# Fitting an antibody to a DUF6309 family protein

How does an antibody grip a surface that mixes charge with grease? On this DUF6309 family protein from Nocardiopsaceae, the site combined an acidic, glycine-rich loop with helices bearing arginines, valines and tyrosines. Covering nonpolar groups can pay, but a charge stripped of water needs a new partner.

The target sequence: MKTIATVTPDDVLRRFRATHPVSDEVSRRTNEYAEGILDLASRQLGGTWHRVALDREDVLATVLPWHTGEGGELVLVDPEGTTVADAVDTLSSWEGRYIESNPVCWGKLAWHAAADPSPVFLSSSAVDHPYYERLERTDALTHLDGLHRMLAWALWGRLPDGPRLEAYVAGPL

The starting antibody Fv, heavy and light: VH: QVQLQESGPGLVKPSETLSLTCTVSGYSPFMETLDNWIRQPFGKGLEWMGYIDLNGKTSFNPSLKNRVTISRDTSKNQFSLKLSSVTAADTAVYYCARTGEDGYILYWGQGTTVTVSS VL: DIQMTQSPSSLSASVGDRVTITCRASQDISNYLNWYQQKPGKAPKLLIYYSSFRYSGVPSRFSGSGSGTDYTFTISSLQPEDIATYFCQQSYSDPITFGGGTKLEIK

A model of the two together, with the target as the first chain:
């Protein structure tokens, strides 16, 4: 991971909005929710953000919060959390079953398999929020926004060897 | 094993404020979870009253906006409904409910009947 | 606001019959349409999400289809335990709205 600059919460929010266009009511609602998580991270971790460049190893080691599939059957991430690497292994083990019961999530993954990369938003430690309250790893890069992007990039071989993926990290590095 | 339980008075006088609390137990494994209040007048359809998300942001049915408040107490794993200035038309079964992924409503409380009567 | 027009409002059928219920949205809701079963005195229970996907544990006789504004719920072979009121619900846009319900009875 290469640190490029220290940035403000307003800089982060502007970049988030620039890369998350509102095209319908669903995207508006999803974006507003993500902005709430970013604001919470700003307030809890001292208001300092870093613009960074991530490589493959940085993304694969990022901690994801708990996440279950749309049909309630396929647990991608337990409440204790897991890494992007482990979540990719879990997705791969399900093969076509994930597609069958997770049309919306699969649509997001398939979109990001080909779309231009956009920045992901992380914290340097766990934020105090229900998504993170049971995480076992609390001192690692932790997802705030970009779960489907990171999974798609890993699944479709788009993670770079060198630090080239734009990201924003709340809190001290 | 998420469970939701409504609590509060079953009888409210006209012009007073209806107040209900939902206690959530167990883990909800879904991102973008919305906690809703939904009511059903006897023998009639379902009316969404509003939700609060896990960030504390609220959305309300426009027909009820001036009378509805929804709040969260994260320390008690609870969210609450206040409906002001009630009339007999507010007599209904009140459900608290939590979404799964993408807005379908997966976890419902048992419902609590609130009667507005003098 | 997105209005959900559900029909019929009531339906009487025999065990083994194919039952069809429709919902029409006042605008395109992009498959964000869910179906619920409500038995008397009970809370609704999710059956179908995102137009056509059965939630875990829902019997295969229940199915959904449609897109855009027109959505259909089908019970392929009616069983005695399917006596209930059925509701559609859009999750595309606030305010969240439900169809008026279809009361299903056995002849």
């Amino acid at each position: 991971m290469k640190t490029i600059a220290t940035v403000t919460p307003d800089d982060v929010l502007r970049r988030f909005r620039a890369t998350h266009p509102v095209s319908d009511e669903v995207s508006r609602r999803t974006n507003e929710y993500a902005e709430g998580i970013l604001d919470l991270a700003s307030r809890q971790l001292g208001g300092t953000w870093h613009r960074v460049a991530l490589d493959r190893e940085d993304v694969l080691a990022t901690v994801l919060p708990w996440h279950t599939g749309e049909g309630g059957e396929l647990v991608l991430v337990d409440p204790e959390g897991t890494t992007v690497a482990d979540a990719v292994d879990t997705l791969s083990s399900w093969e076509g079953r994930y597609i069958e019961s997770n049309p919306v999530c699969w649509g997001k993954l398939a979109w990001h398999a080909a779309a231009d990369p956009s920045p992901v938003f992380l914290s340097s430690s766990a934020v105090d929020h229900p998504y993170y309250e049971r995480l076992e790893r609390t001192d690692a890069l932790t997802h705030l926004d970009g779960l489907h992007r990171m999974l798609a990039w890993a699944l479709w071989g788009r993670l770079p060897d060198g630090p080239r993926l734009e990201a924003y990290v709340a809190g001290p590095l | 094993q998420v469970q939701l339980q409504e609590s509060g008075p079953g009888l409210v006088k006209p012009s007073e404020t209806l107040s209900l609390t939902c206690t959530v137990s167990g883990y909800s494994p879904f991102m973008e979870t919305l906690d809703n209040w939904i009511r059903q007048p006897f023998g009639k359809g379902l009316e969404w009253m509003g939700y609060i998300d896990l960030n504390g942001k609220t959305s309300f049915n426009p027909s009820l906006k001036n009378r509805v408040t929804i709040s969260r107490d994260t320390s008690k794993n609870q969210f609450s409904l206040k409906l002001s200035s009630v009339t007999a038309a507010d007599t209904a079964v009140y459900y608290c409910a939590r979404t799964g992924e993408d807005g379908y409503i997966l976890y419902w409380g048992q419902g609590t009947t609130v009667t507005v009567s003098s | 606001d997105i209005q959900m027009t559900q029909s019929p409002s009531s339906l009487s059928a025999s065990v083994g019959d194919r039952v069809t219920i429709t919902c029409r949205a006042s605008q395109d809701i992009s498959n964000y349409l869910n179906w619920y079963q409500q038995k008397p005195g009970k809370a609704p229970k999710l059956l179908i999400y995102y137009s056509s996907f059965r939630y875990s544990g829902v019997p295969s006789r229940f199915s959904g289809s449609g897109s855009g504004t027109d959505y259909t719920f089908t019970i392929s072979s009616l069983q005695p335990e399917d006596i209930a009121t059925y509701f559609c619900q859009q999750s595309y846009s606030d305010p969240i709205t439900f169809g008026g319900g279809t009361k299903l009875e056995i002849k």

Every structure and binding verdict here came from computation rather than experiment. Residues are numbered sequentially along each chain, and heavy or light always marks the antibody.

At the outset, the heavy CDR-H1 and CDR-H2 loops lay around target Y33 and Y131, light CDR-L3 met target R29, and both chains approached target E70. A script chose the mutations, and each trial was compared with the current lead, initially the starting design.

## Trial 1: light Y49->E

Light Y49->E was evaluated for its effect on binding, and the prediction was unfavorable. This framework tyrosine had rested against target E70 and G71 and hydrogen-bonded to the backbone of target G71 and S101. Glutamate gave all that up and put a negative charge beside target E70, so lost packing and repulsion probably both contributed.

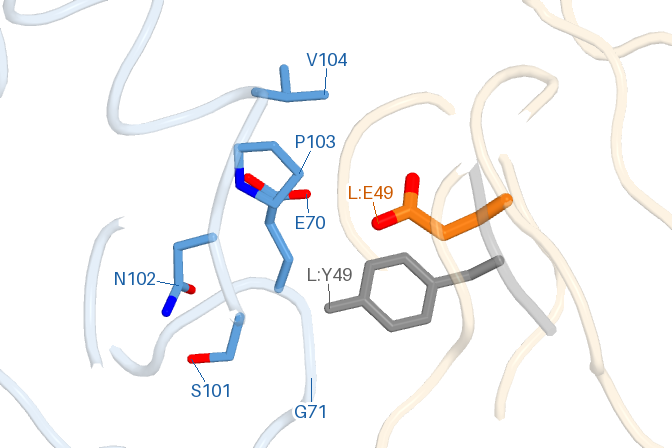
Light Y49->E near target E70, G71 and S101, with the old side chain gray, the new one orange and the target's residues blue. The close-ups each come from a single predicted structure, whose polar contacts are dashed; the text counts only contacts that most of the models share.

## Trial 2: light F53->R

In the modelled complex, light F53->R was an affinity-neutral change. The CDR-L2 phenylalanine had touched target E100 and P103. Arginine kept the proline contact, which its long aliphatic stem could plausibly supply, but found no salt bridge among the nearby acids. The starting design stayed in place.

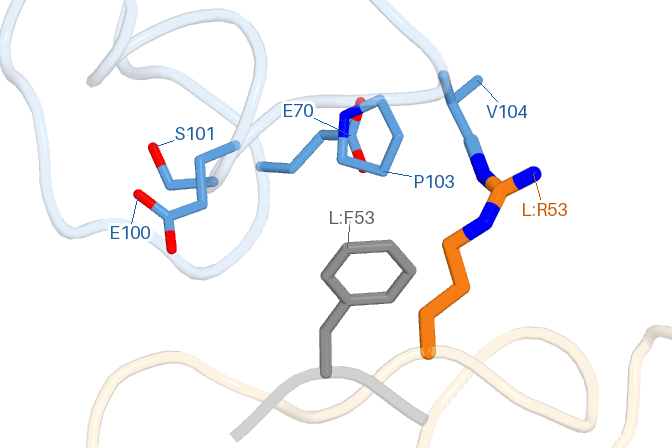
Light F53->R near target E100, P103 and V104.

## Trial 3: light Y49->I/S91->H

With light Y49->I/S91->H, the complex was predicted to form less readily. Isoleucine only grazed target E70 and V104, without the tyrosine's hydrogen bonds. In CDR-L3, the backbone bond from light S91 to target R29 disappeared, and histidine merely brushed target V26. Either loss could have mattered.

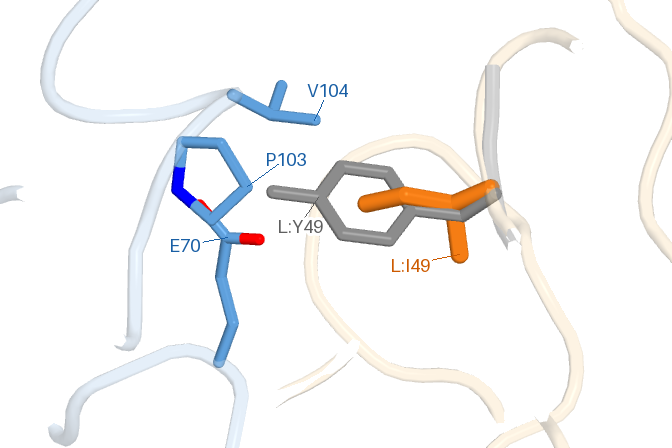
Light Y49->I near target E70, P103 and V104, with the old binder laid onto the new pose.

## Trial 4: heavy E32->S

Adding heavy E32->S was expected to make binding tighter. The CDR-H1 glutamate had leaned on target T30 and Y33, with a backbone hydrogen bond to target Y131. Serine retained only the Y33 contact, while light Y49 gained a hydrogen bond to target E70.

Why would a smaller residue help? The glutamate had no salt bridge with the target, so removing it may have spared the cost of burying an unpaired charge. This variant became the current lead.

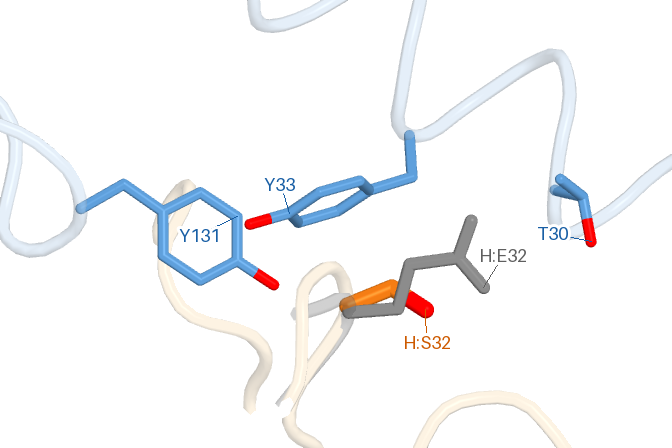
Heavy E32->S near target T30, Y33 and Y131.

## Trial 5: light F53->Y/I96->F

For light F53->Y/I96->F, the computed call on binding was favorable. Tyrosine covered target P103 and V104, as phenylalanine had in the current lead. In CDR-L3, light I96 had made no lasting contact, whereas the new ring reached target R29. Light Y92 also gained a backbone bond to that arginine, and light D94 paired with target R28.

Aromatic faces suit arginine's flat, charged end, though neither mutation was tested alone. Both were carried forward.

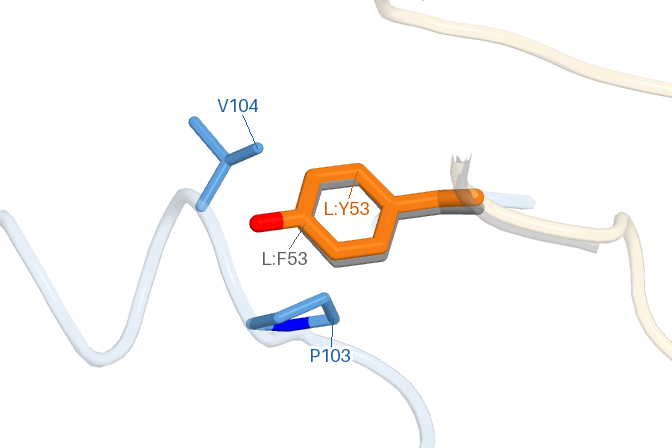
Light F53->Y beside target P103 and V104.

## Trial 6: heavy F30->Y/N55->F

The heavy F30->Y/N55->F variant was predicted to reduce affinity. Heavy position 30 traded packing on target T68 for a backbone bond to target Y131. In CDR-H2, heavy N55 had hydrogen-bonded to target H129 and the backbone of target Y33. Phenylalanine spread across both and onto target G36, I37 and L40, but made neither bond. The broader contact may not have repaid that loss.

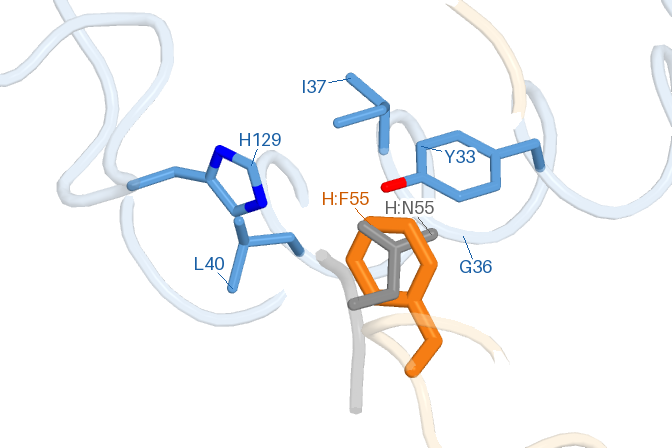
Heavy N55->F among target Y33, G36, I37, L40 and H129.

## Trial 7: light Y92->F

After light Y92->F, the modelled complex formed about as readily. The CDR-L3 tyrosine had lain along target D24, E25 and V26, its backbone bonded to target R29. Phenylalanine kept only the D24 contact, and the salt bridge from light D94 to target R28 vanished. The contacts did not explain why this cost so little. The current lead kept its tyrosine.

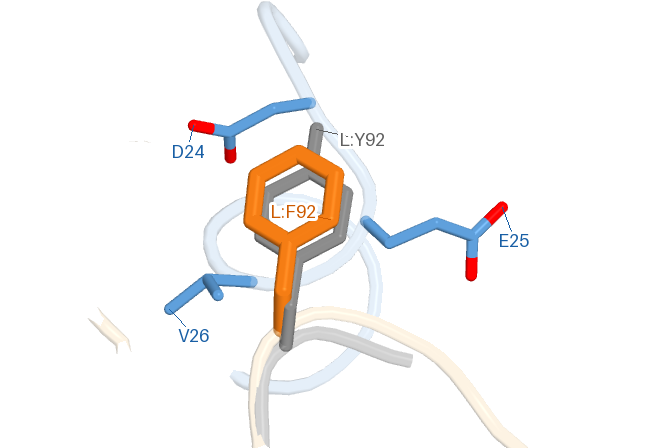
Light Y92->F beside target D24, E25 and V26.

## Trial 8: heavy G103->F/light Y55->Q

Introducing heavy G103->F/light Y55->Q was predicted to tighten binding. The CDR-H3 glycine had no stable contact, but phenylalanine settled against target V26 and R29. In CDR-L2, glutamine preserved the tyrosine's hydrogen bond to the backbone of target G71, though not its packing. Light D94 lost its bridge to target R28.

Filling unused space beside a valine and an arginine was a plausible source of the gain, but the credit belonged to the pair. Both mutations joined the current lead.

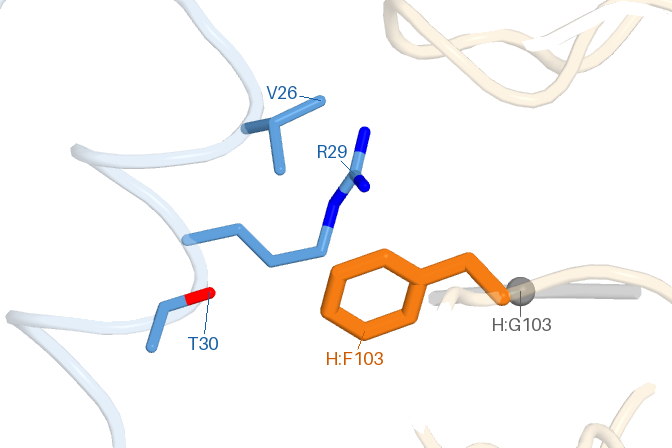
Heavy G103->F near target V26, R29 and T30.

## Trial 9: heavy L106->Y

Heavy L106->Y drew an unfavorable binding prediction. The CDR-H3 leucine had rested on target G71, and tyrosine kept that contact while adding a hydrogen bond to its backbone. Farther away, heavy M31 lost its backbone bond to target Y33, although other contacts appeared. The larger ring may have shifted the fit, but the contacts gave no clear explanation.

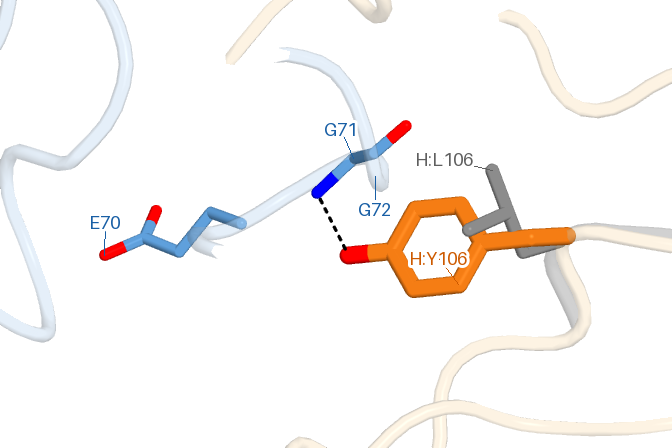
Heavy L106->Y beside target E70, G71 and G72.

## Trial 10: heavy D53->Y/E101->D

In complex with the target, heavy D53->Y/E101->D was computed to be an affinity-reducing change. In CDR-H2, tyrosine extended the aspartate's contact with target Y33 to target R29 and E32. Heavy position 101, in CDR-H3, remained marginal near target H67. Meanwhile heavy N55 lost its packing on target Y33 and both hydrogen bonds, suggesting that the new bulk had displaced a useful neighbor.

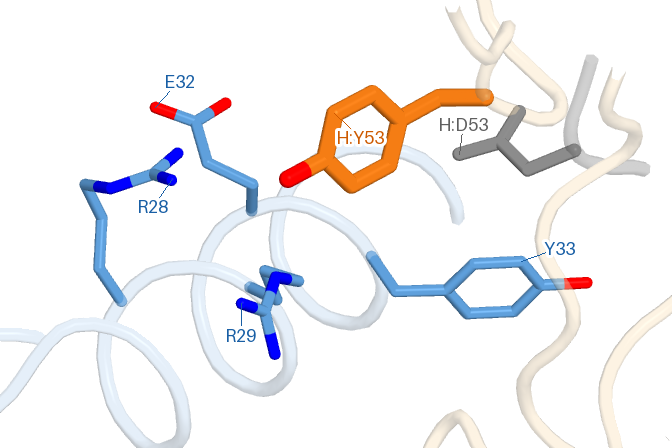
Heavy D53->Y near target R28, R29, E32 and Y33.

## Trial 11: heavy D102->A

Upon heavy D102->A, the complex was expected to form about as readily. This CDR-H3 aspartate had mixed company, bridging to target K108 while sitting close to target E70. Alanine removed attraction and repulsion together and nestled against target E70 and V104, while light Y49 lost its hold on E70. Gains and losses perhaps cancelled, and the aspartate stayed.

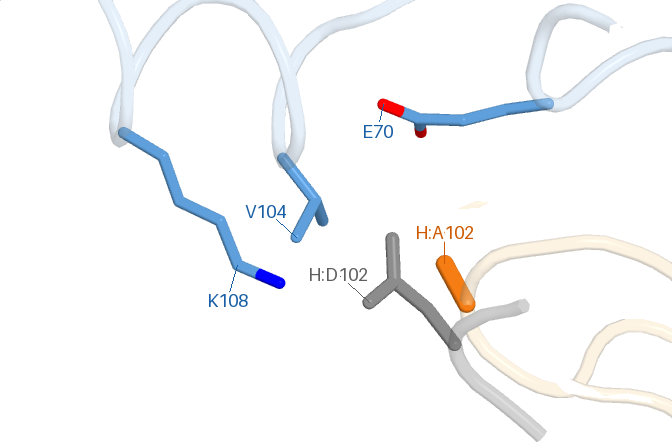
Heavy D102->A among target E70, V104 and K108.

## Trial 12: heavy F30->L/L54->D

Adding heavy F30->L/L54->D was expected to weaken binding. At heavy position 30, leucine improved on a glancing contact, meeting target T68 and bonding through its backbone to target Y131. Heavy L54, however, had packed against target Y33 and H129, with a backbone bond to the histidine, and aspartate scarcely reached either. A short, charged side chain probably suited those rings poorly, though its effect was not isolated.

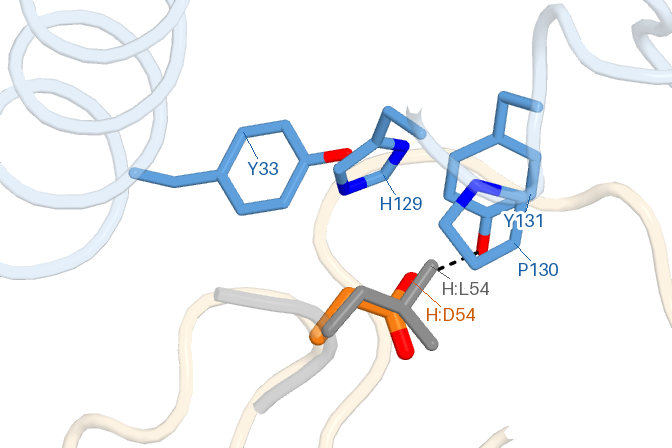
Heavy L54->D near target Y33, H129, P130 and Y131.

## Trial 13: light Y53->R

Light Y53->R was assessed for binding, and the computed verdict was unfavorable. Tyrosine had covered target P103 and V104, while arginine held only the proline. Arginine had been neutral in trial 2, but there it replaced a phenylalanine that was not packing on target V104. This time it may have had more to lose.

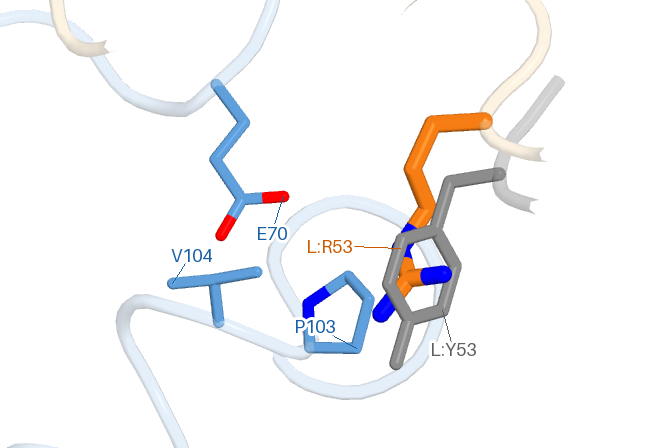
Light Y53->R near target E70, P103 and V104.

## Trial 14: heavy P29->L/light Y53->V

The heavy P29->L/light Y53->V variant was predicted to be affinity-neutral. In CDR-H1, proline had touched target W66. Leucine added target P130 and Y131, plus a hydrogen bond between its backbone and that of target T68. But light V53 let go of target V104, and heavy M31 lost contacts with target Y33 and Y131. These changes may have offset each other, and neither mutation was kept.

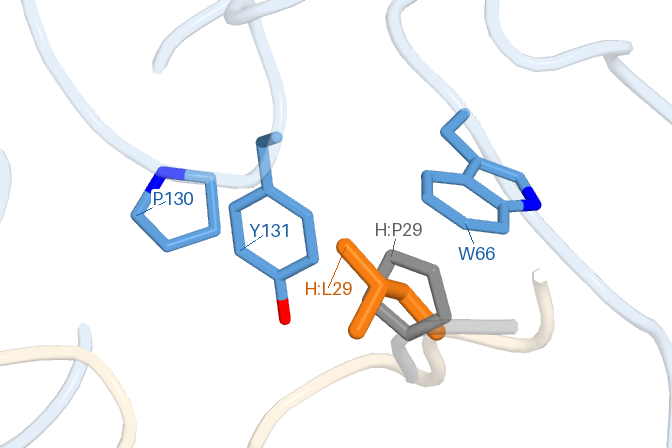
Heavy P29->L near target W66, P130 and Y131.

## Trial 15: light Y49->H

With light Y49->H, the modelled complex formed less readily. In the current lead, tyrosine both packed against target E70 and hydrogen-bonded to it, whereas histidine made only faint contact. Although aromatic and able to donate a hydrogen bond, it apparently lacked the reach. Like glutamate and isoleucine before it, it failed to reproduce the tyrosine's contacts.

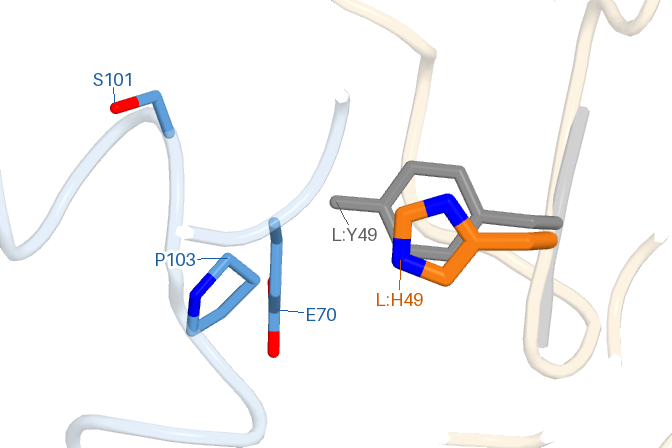
Light Y49->H near target E70, S101 and P103.

## Trial 16: heavy Y51->T/D53->E

Adding heavy Y51->T/D53->E was predicted to make binding much weaker. Heavy Y51 had only skimmed target R29, and threonine made no persistent contact. The longer acid at heavy position 53 largely slipped off target Y33. Heavy L54 and N55 also lost their packing on that tyrosine, and N55 its bond to the tyrosine's backbone. The pair seemed to have unsettled CDR-H2 as a whole, despite new bonds elsewhere.

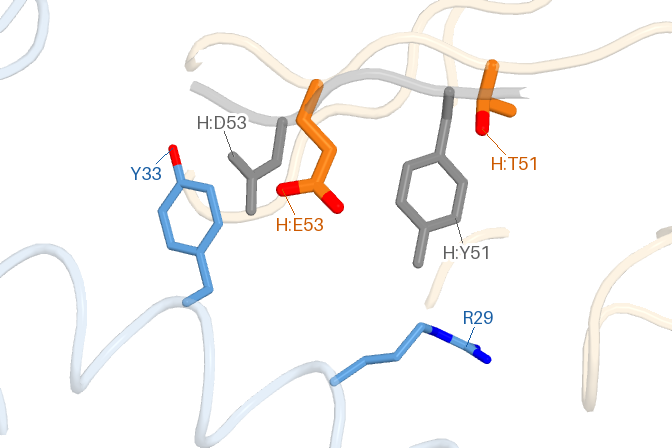
Heavy Y51->T/D53->E near target R29 and Y33.

## What this target wants from a binder

The best design emerged from trial 8 and carried heavy E32->S/G103->F with light F53->Y/Y55->Q/I96->F. It was predicted to bind far better than the starting design, with a confidently modelled interface.

Its sequence: VH: QVQLQESGPGLVKPSETLSLTCTVSGYSPFMSTLDNWIRQPFGKGLEWMGYIDLNGKTSFNPSLKNRVTISRDTSKNQFSLKLSSVTAADTAVYYCARTGEDFYILYWGQGTTVTVSS VL: DIQMTQSPSSLSASVGDRVTITCRASQDISNYLNWYQQKPGKAPKLLIYYSSYRQSGVPSRFSGSGSGTDYTFTISSLQPEDIATYFCQQSYSDPFTFGGGTKLEIK

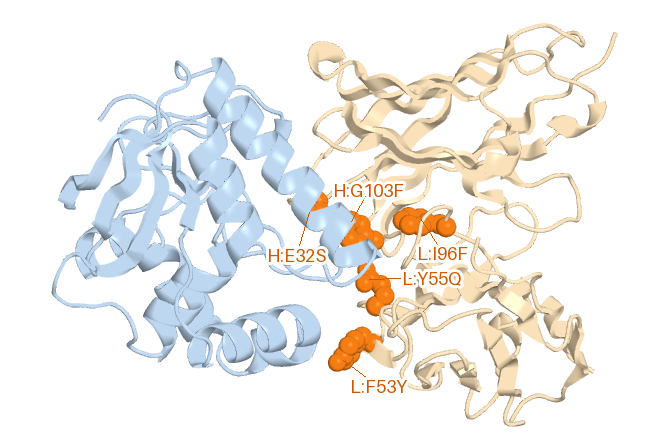
The whole final complex, with the target pale blue, the binder pale orange and the side chains that differ from the start as orange spheres.

Around target Y33 and H129, the predictions favored an intact CDR-H2: a compact heavy D53, a nonpolar L54 and a hydrogen-bonding N55, supported by heavy M31. Nearby, they preferred a small, uncharged serine to glutamate at heavy position 32.

At target V26 and R29, they favored designs with aromatic rings at heavy 103 and light 96, although each arrived with a second mutation. Backbone bonds from light S91 and Y92 and a salt bridge from light D94 completed the hold on that arginine.

Along the acidic loop, they favored tyrosine at light 49 for target E70, and leucine at heavy 106 beside target G71, whose backbone bonded to heavy Y104 and light Q55. On the adjoining helix, they leaned toward a ring at light 53 that covered both target P103 and V104.

The predictions argued against shortening light Y49, placing another acid beside target E70, or disturbing CDR-H2 with bulk or charge. Extra contacts were no guarantee of better predicted binding, especially when they displaced the hydrogen bonds around target Y33.